Designing a minibinder against the acetolactate synthase small subunit

The target was the acetolactate synthase small subunit from Verrucomicrobiota.

Target sequence: MNASTIAQTHIIDLRVRNHPGVMSHITGLFARRAFNLEAILCVPVSGNDESRMLLLVNDTPKLEQIERQLAKLHDVLAVRQRTDLPPDYFERLGKSI

Starting binder sequence: SNNYEVRAAVLPGNAVVFIFRGFRELVRRIAEYIRVVEGDESPEEDLMEKAFRRLFDELVDALEKLRDAGEATREAVRQAMRDVVRKLLGQ

In silico complex, binder last:
């Protein structure tokens, strides 16, 4: 019997201020923690100084720690995991680009 | 040869997406360039972070310049992403 390997990735949803270098600061937490970042979607929030970022990251026992660290950054307004999105969300998006 | 790729696009509503293949290996190779060519003796974790920050800063800058100029065609973006990677690897 083959149990399908469940996707070993997570989608982290951030609401962020649009300041120079914010993407680098956010993603730097992943590099320092040896996480693998597989995709980023950044959506500007209409007409202002905020964006929404979706980060596709590999599973790690440190994920909750990273979420807490992200939430402490001045430019990060909200952090949550998106378990409501299909596991192949970025795979399908990648095929269209 | 090396098996890493950066794909990107500007999507409706000025959203941007980056999708990576072989991301960790790419960052490791940029960190190696920083270590060897630039003579940076920092611990590996710091070199990996520097490489990561450079990669994202350069990719974002290149994509946003194309978007702001109205030149973010599929071909131009593909070429710009490859140019960033080559630059960061000293190629």
């Amino acid at each position: 019997m083959n149990a399908s390997t469940i996707a070993q990735t997570h989608i982290i949803d951030l609401r962020v201020r649009n300041h120079p270098g914010v993407m680098s600061h956010i993603t730097g937490l992943f590099a320092r923690r040896a996480f693998n970042l597989e995709a980023i979607l950044c959506v500007p929030v209409s007409g202002n100084d905020e964006s929404r970022m979706l980060l596709l990251v590999n599973d790690t026992p440190k994920l909750e720690q990273i979420e807490r660290q992200l939430a402490k950054l001045h430019d990060v307004l909200a952090v949550r995991q998106r378990t409501d999105l299909p596991p192949d969300y970025f795979e399908r998006l990648g095929k269209s680009i | 040869s090396n098996n890493y790729e950066v794909r990107a696009a500007v999507l409706p509503g000025n959203a941007v997406v980056f999708i990576f293949r072989g991301f960790r290996e790419l960052v490791r190779r940029i960190a190696e360039y920083i270590r060897v060519v630039e003579g940076d003796e920092s611990p590996e974790e710091d070199l990996m972070e520097k490489a990561f920050r450079r990669l994202f800063d350069e990719l974002v800058d290149a994509l946003e310049k194309l978007r702001d100029a109205g030149e973010a065609t599929r071909e131009a973006v593909r070429q710009a992403m490859r140019d960033v990677v080559r630059k960061l690897l000293g190629q």

All structures and binding outcomes described here were predicted by computation, and none was measured.

Mutant 1. The starting binder, as first parent, received Phe20→Met in strand 2 and Phe52→Trp in helix 2. Phe20 lay against target Glu38 and Ala39, sharing a backbone hydrogen bond with the former, while Phe52 covered target Thr27, Phe30, Ala31 and Leu37. The pair was computed to be strongly unfavorable. No reliable binding pose emerged, and the two effects could not be separated.

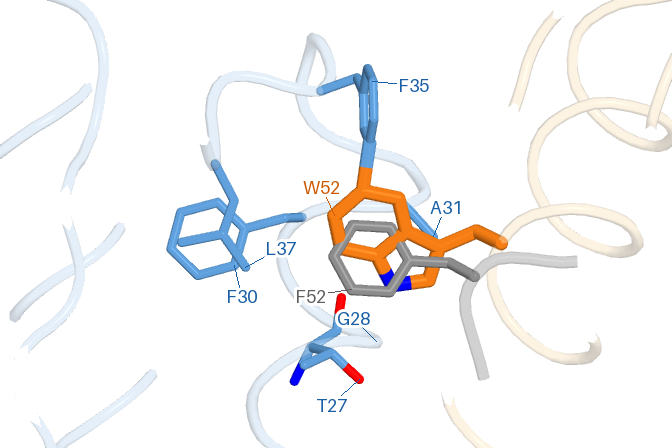
Phe52→Trp is shown with the old side chain in gray, the new one in orange, and target residues including Thr27, Phe30, Ala31 and Leu37 in blue. Throughout, dashed lines are the polar contacts of just the one model drawn; the text goes by what most predictions agree on, which may be fewer bonds.

Mutant 2. Glu49→Lys reversed a charge in binder helix 2, where the glutamate formed a salt bridge with target Arg32. The result was a large predicted loss. The lysine found no lasting partner, and binder Asp46 lost its own bridge to that arginine. A positive charge probably repelled the target where acidic side chains had attracted it.

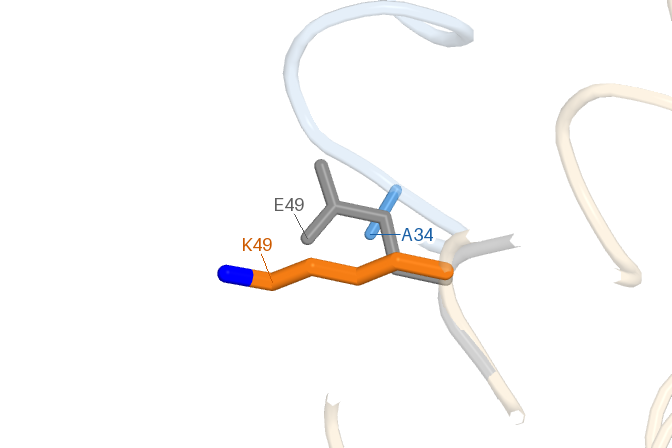
Glu49→Lys is shown with target Ala34, with the old binder laid onto the new pose.

Mutant 3. Phe23→Trp in binder helix 1 was combined with Phe56→Met in helix 2. Both phenylalanines touched target Leu37, and Phe56 also met target Thr27 and Ile40. The combination was computed to be favorable and became the parent. Trp23 rested on target Asn36 and Leu37, hydrogen bonding to the latter's backbone, while Met56 only grazed target Met23, Thr27 and Ile40. Binder Arg24 gained hydrogen bonds to target Phe35 and Asn36, and binder Val17 left target Leu41. Either the new bonds or the flexibility of methionine could have contributed.

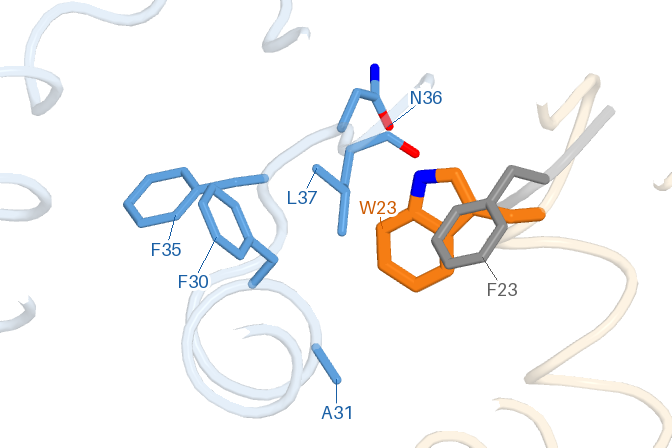
Phe23→Trp is shown with target Phe30, Ala31, Phe35, Asn36 and Leu37.

Mutant 4. Phe52→Leu replaced the binder ring that now lay over Thr27, Gly28 and Ala31 of a target helix. The mutation was expected to hurt badly. The binder could not be placed with confidence, so the cause remained unclear, though leucine's branched shape may have fitted this surface poorly.

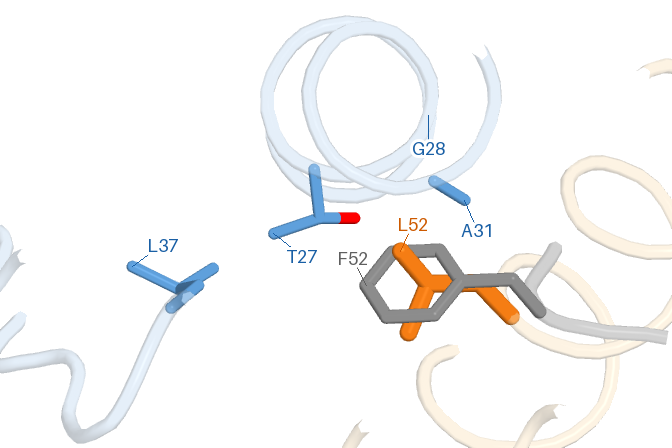
Phe52→Leu is shown with target Thr27, Gly28, Ala31 and Leu37.

Mutant 5. Ala9→Leu enlarged a side chain in binder strand 1 that sat against target Ile97. A large predicted loss followed, with no dependable model of the complex. Both residues are nonpolar, so size was the likelier problem: a space that suits a methyl group may not admit leucine.

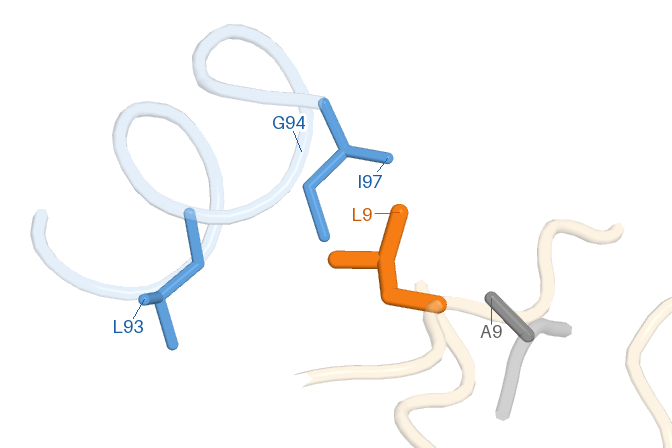
Ala9→Leu is shown with target Leu93, Gly94 and Ile97.

Mutant 6. Asn14→Phe in binder strand 2 came with Asp57→Asn in helix 2. The original residues only brushed target Pro44 and Ser24, respectively. Together the mutations were computed to be highly unfavorable. Phe14 settled on target Pro44, and binder Val17 and Phe52 picked up target Leu41 and Phe35. However, binder Leu11 left target Leu93, and binder Arg24 lost its hydrogen bond to target Asn36. The added packing apparently did not offset the costs, which could not be assigned to either mutation.

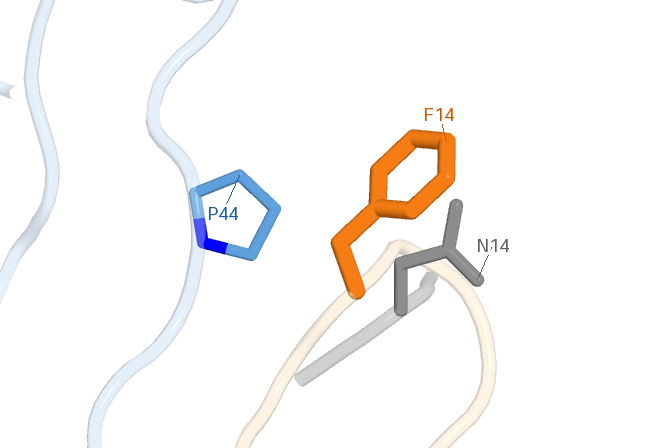
Asn14→Phe is shown with target Pro44.

Mutant 7. Leu11→Ser put a small polar residue in binder strand 1, where leucine had leaned on target Leu93. This was expected to hurt severely, and the bound arrangement became uncertain. Serine probably removed hydrophobic bulk that supported either the interface or the binder's own sheet.

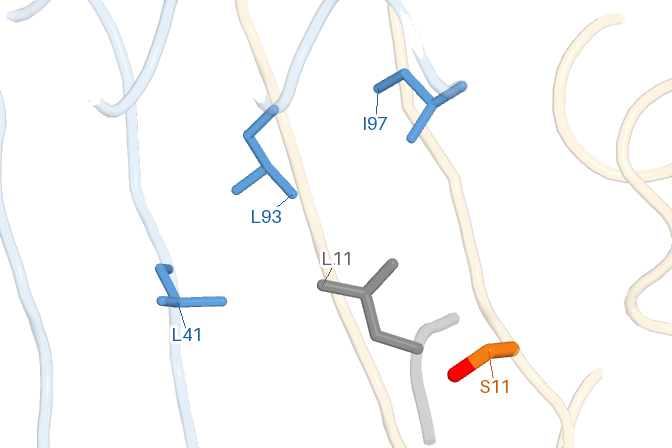
Leu11→Ser is shown with target Leu41, Leu93 and Ile97, with the mutant laid onto the parent's pose.

Mutant 8. Val17→Trp in binder strand 2 was paired with Arg53→Leu in helix 2. The valine contacted target Leu93, and the arginine hydrogen bonded to the backbone of target Ser24. The predicted loss was large, and no convincing pose remained. Crowding by tryptophan and removal of a hydrogen bond donor were both plausible causes, but neither was tested alone.

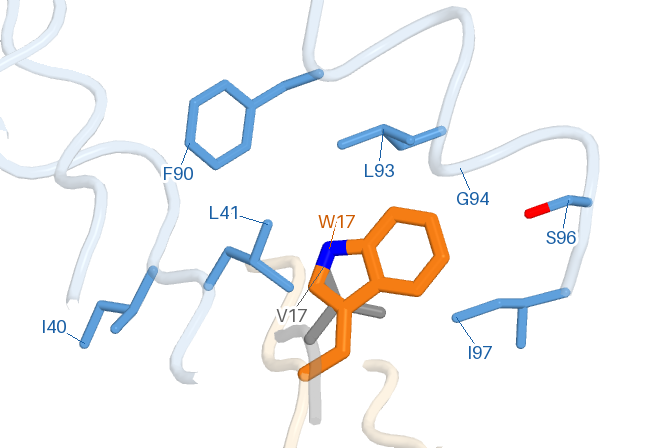
Val17→Trp is shown with target residues including Ile40, Leu41, Phe90, Leu93 and Ile97.

Mutant 9. Asn14→Ile changed only the binder residue that skimmed target Pro44. It was computed to be very unfavorable. Without a trustworthy pose, contacts offered no explanation. Since both mutants with a hydrophobic residue here fared poorly, asparagine's polarity or backbone preferences may have mattered to the binder's local shape.

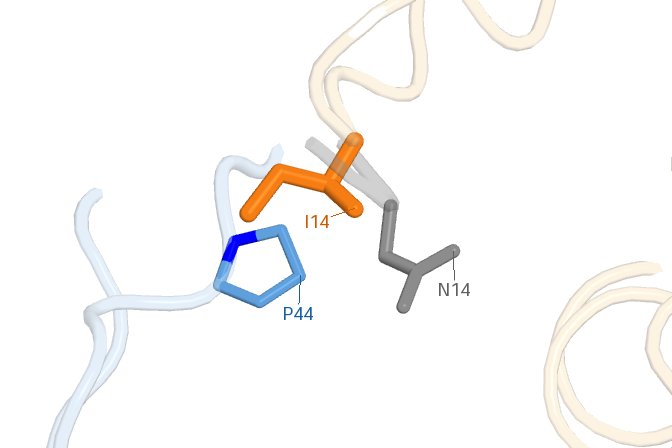
Asn14→Ile is shown with target Pro44.

Mutant 10. Arg7→Glu reversed a charge in binder strand 1, where arginine lay against target Gly94 and hydrogen bonded to its backbone. This brought a steep predicted loss and left the binder's placement unresolved. Glutamate cannot donate a hydrogen bond to a backbone carbonyl, so the mutation may have released this edge of the interface.

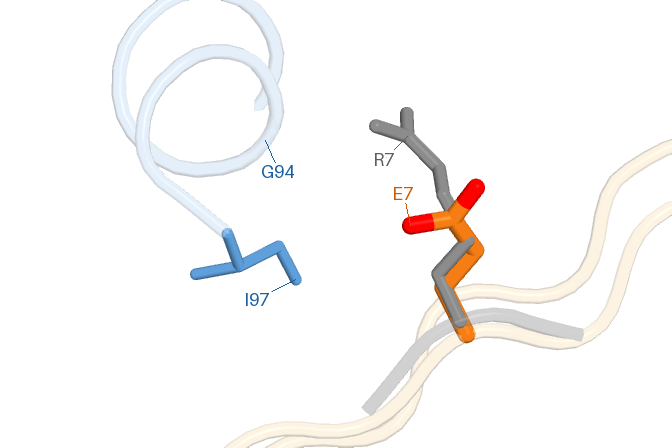
Arg7→Glu is shown with target Gly94 and Ile97, with the mutant laid onto the parent's pose.

Mutant 11. Ala15→Gly removed the methyl group with which binder strand 2 touched target Val43. The change was computed to be about neutral, and the parent was kept. Glycine made only faint contact with target Cys42, Val43 and Pro44. Binder Leu11 moved from target Leu93 to Leu41, which binder Val17 also reached, and binder Arg7 met target Ile97. These adjustments may have compensated for the missing methyl.

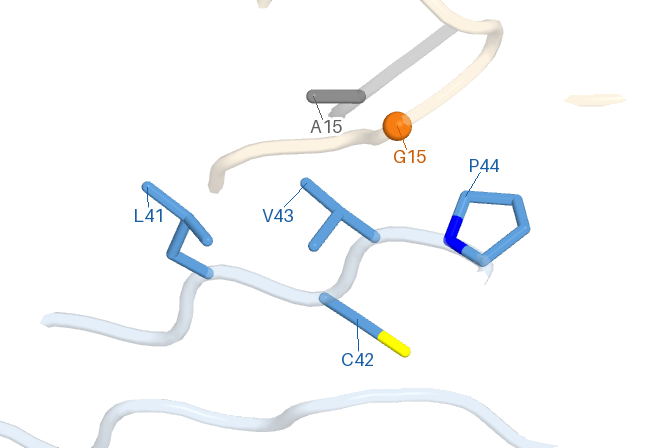
Ala15→Gly is shown with target Leu41, Cys42, Val43 and Pro44.

Mutant 12. Trp23→Phe restored the starting residue in binder helix 1, where tryptophan had contacted target Asn36 and Leu37 and bonded to the latter's backbone. The reversal was expected to help, and this mutant became the parent. Phe23 scarcely reached target Leu37, binder Arg24 lost its bonds to target Phe35 and Asn36, and binder Leu11 left target Leu93, so the contacts did not explain the improvement. The design now differed from the start only by Phe56→Met, which identified methionine as the useful part of mutant 3.

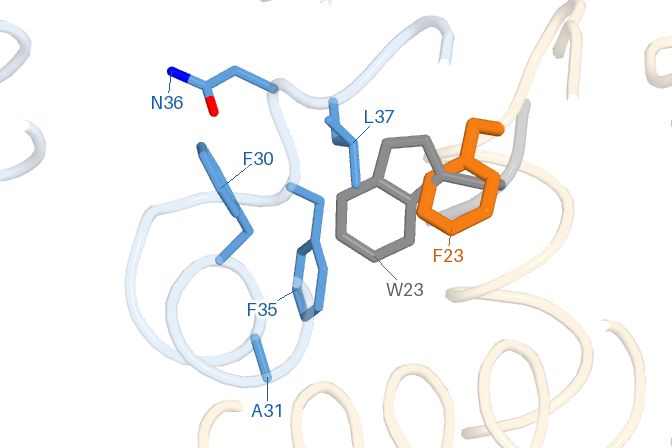
Trp23→Phe is shown with target Phe30, Ala31, Phe35, Asn36 and Leu37.

Mutant 13. Phe52→Ala removed the ring in binder helix 2 that covered target Thr27, Phe30 and Ala31. It gave a predicted gain and was carried forward. Ala52 sat against target Thr27 and hydrogen bonded to it through its own backbone. Binder Phe23 now reached target Thr27 and Ala31, while binder Val17 switched from target Leu93 to Leu41. Alanine probably allowed a closer approach that leucine and tryptophan were too bulky to permit, although those were tried in other parents.

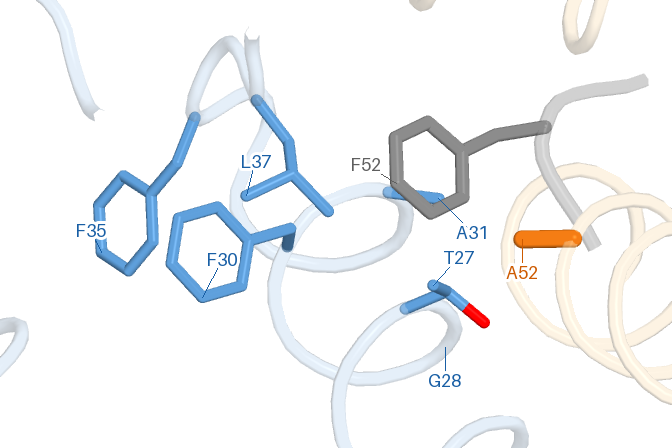
Phe52→Ala is shown with target residues including Thr27, Gly28, Phe30 and Ala31.

Mutant 14. Ala15→Gly was applied to the new parent, whose alanine still touched target Val43. Predicted binding was essentially unchanged, so alanine stayed. Glycine lightly brushed target Cys42, Val43 and Pro44. Binder Leu11 and Phe18 gained packing with target Leu41 and Ile40, while binder Val60 lost target Met23. In both parents, the methyl group appeared dispensable.

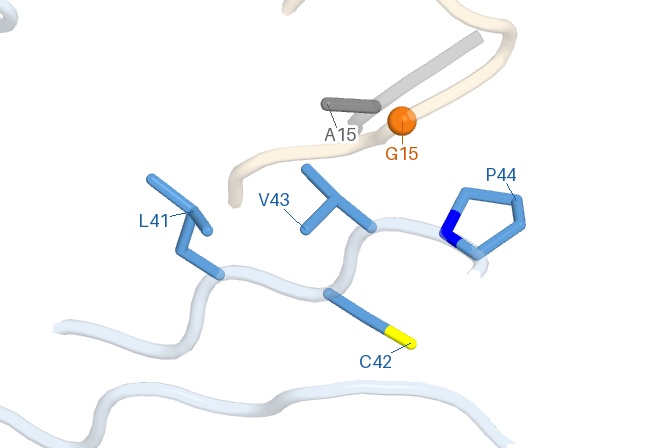
Ala15→Gly is shown alongside target Leu41, Cys42, Val43 and Pro44.

Mutant 15. Val16→Met lengthened a side chain in binder strand 2, at a residue whose backbone hydrogen bonded to that of target Cys42. It was expected neither to help nor to hurt and was not retained. Methionine preserved the bond, though binder Phe23 slipped off target Ala31. The tolerance probably arose because strand pairing uses main-chain atoms that both residues share.

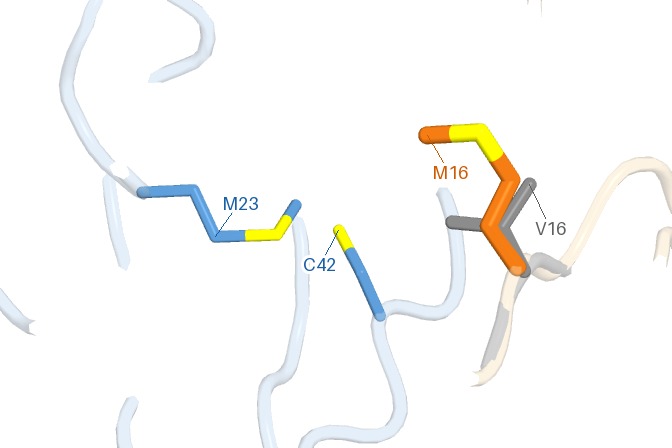
Val16→Met is shown with target Met23 and Cys42.

Mutant 16. Val16→Tyr placed an aromatic ring at the same binder position, where valine paired with the backbone of target Cys42. The computed effect was negligible, and the parent stood. Tyrosine kept the bond and added packing against target Met23 and Cys42, but binder Arg7, Phe23 and Val60 lost their packing with target Ile97, Ala31 and Met23, respectively. The ring seemed to trade some contacts for others.

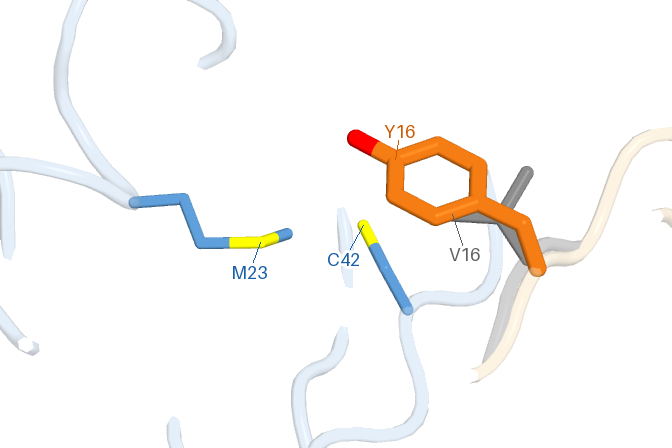
Val16→Tyr is shown with target Met23 and Cys42.

The best design was mutant 13, which carried Phe52→Ala and Phe56→Met and showed a large predicted gain over the start, with a confidently modelled interface.

Final binder sequence: SNNYEVRAAVLPGNAVVFIFRGFRELVRRIAEYIRVVEGDESPEEDLMEKAARRLMDELVDALEKLRDAGEATREAVRQAMRDVVRKLLGQ

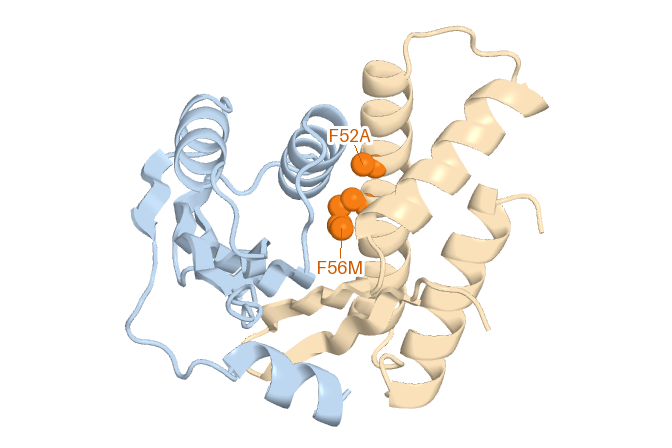
The whole final complex is shown with the target in pale blue, the binder in pale orange, and the side chains that differ from the start as orange spheres.

Overall, the predictions favored a binder that paired a strand with the target, joining the backbones of binder residues 16, 18 and 20 to target Cys42, Ile40 and Glu38. Binder position 16 accepted valine, methionine or tyrosine, and position 15 alanine or glycine. Facing the target helix from Met23 to Ala31, the preferred binder residues were a small alanine at 52, a flexible methionine at 56, and phenylalanine over tryptophan at 23.

Around that core, the models favored acidic side chains near target Arg32, supplied by binder Glu45, Asp46 and Glu49. Near target Leu93 to Ile97, they favored a hydrogen-bonding arginine at binder position 7, a small residue at 9 and a hydrophobic one at 11. The binder changes to avoid were charge reversal at 7 or 49, leucine at 9 or 52, serine at 11, and a hydrophobic replacement for Asn14. Mutations at 17, 20, 53 and 57, like tryptophan at 52, appeared only in pairs computed to be unfavorable, so their individual effects remained unknown.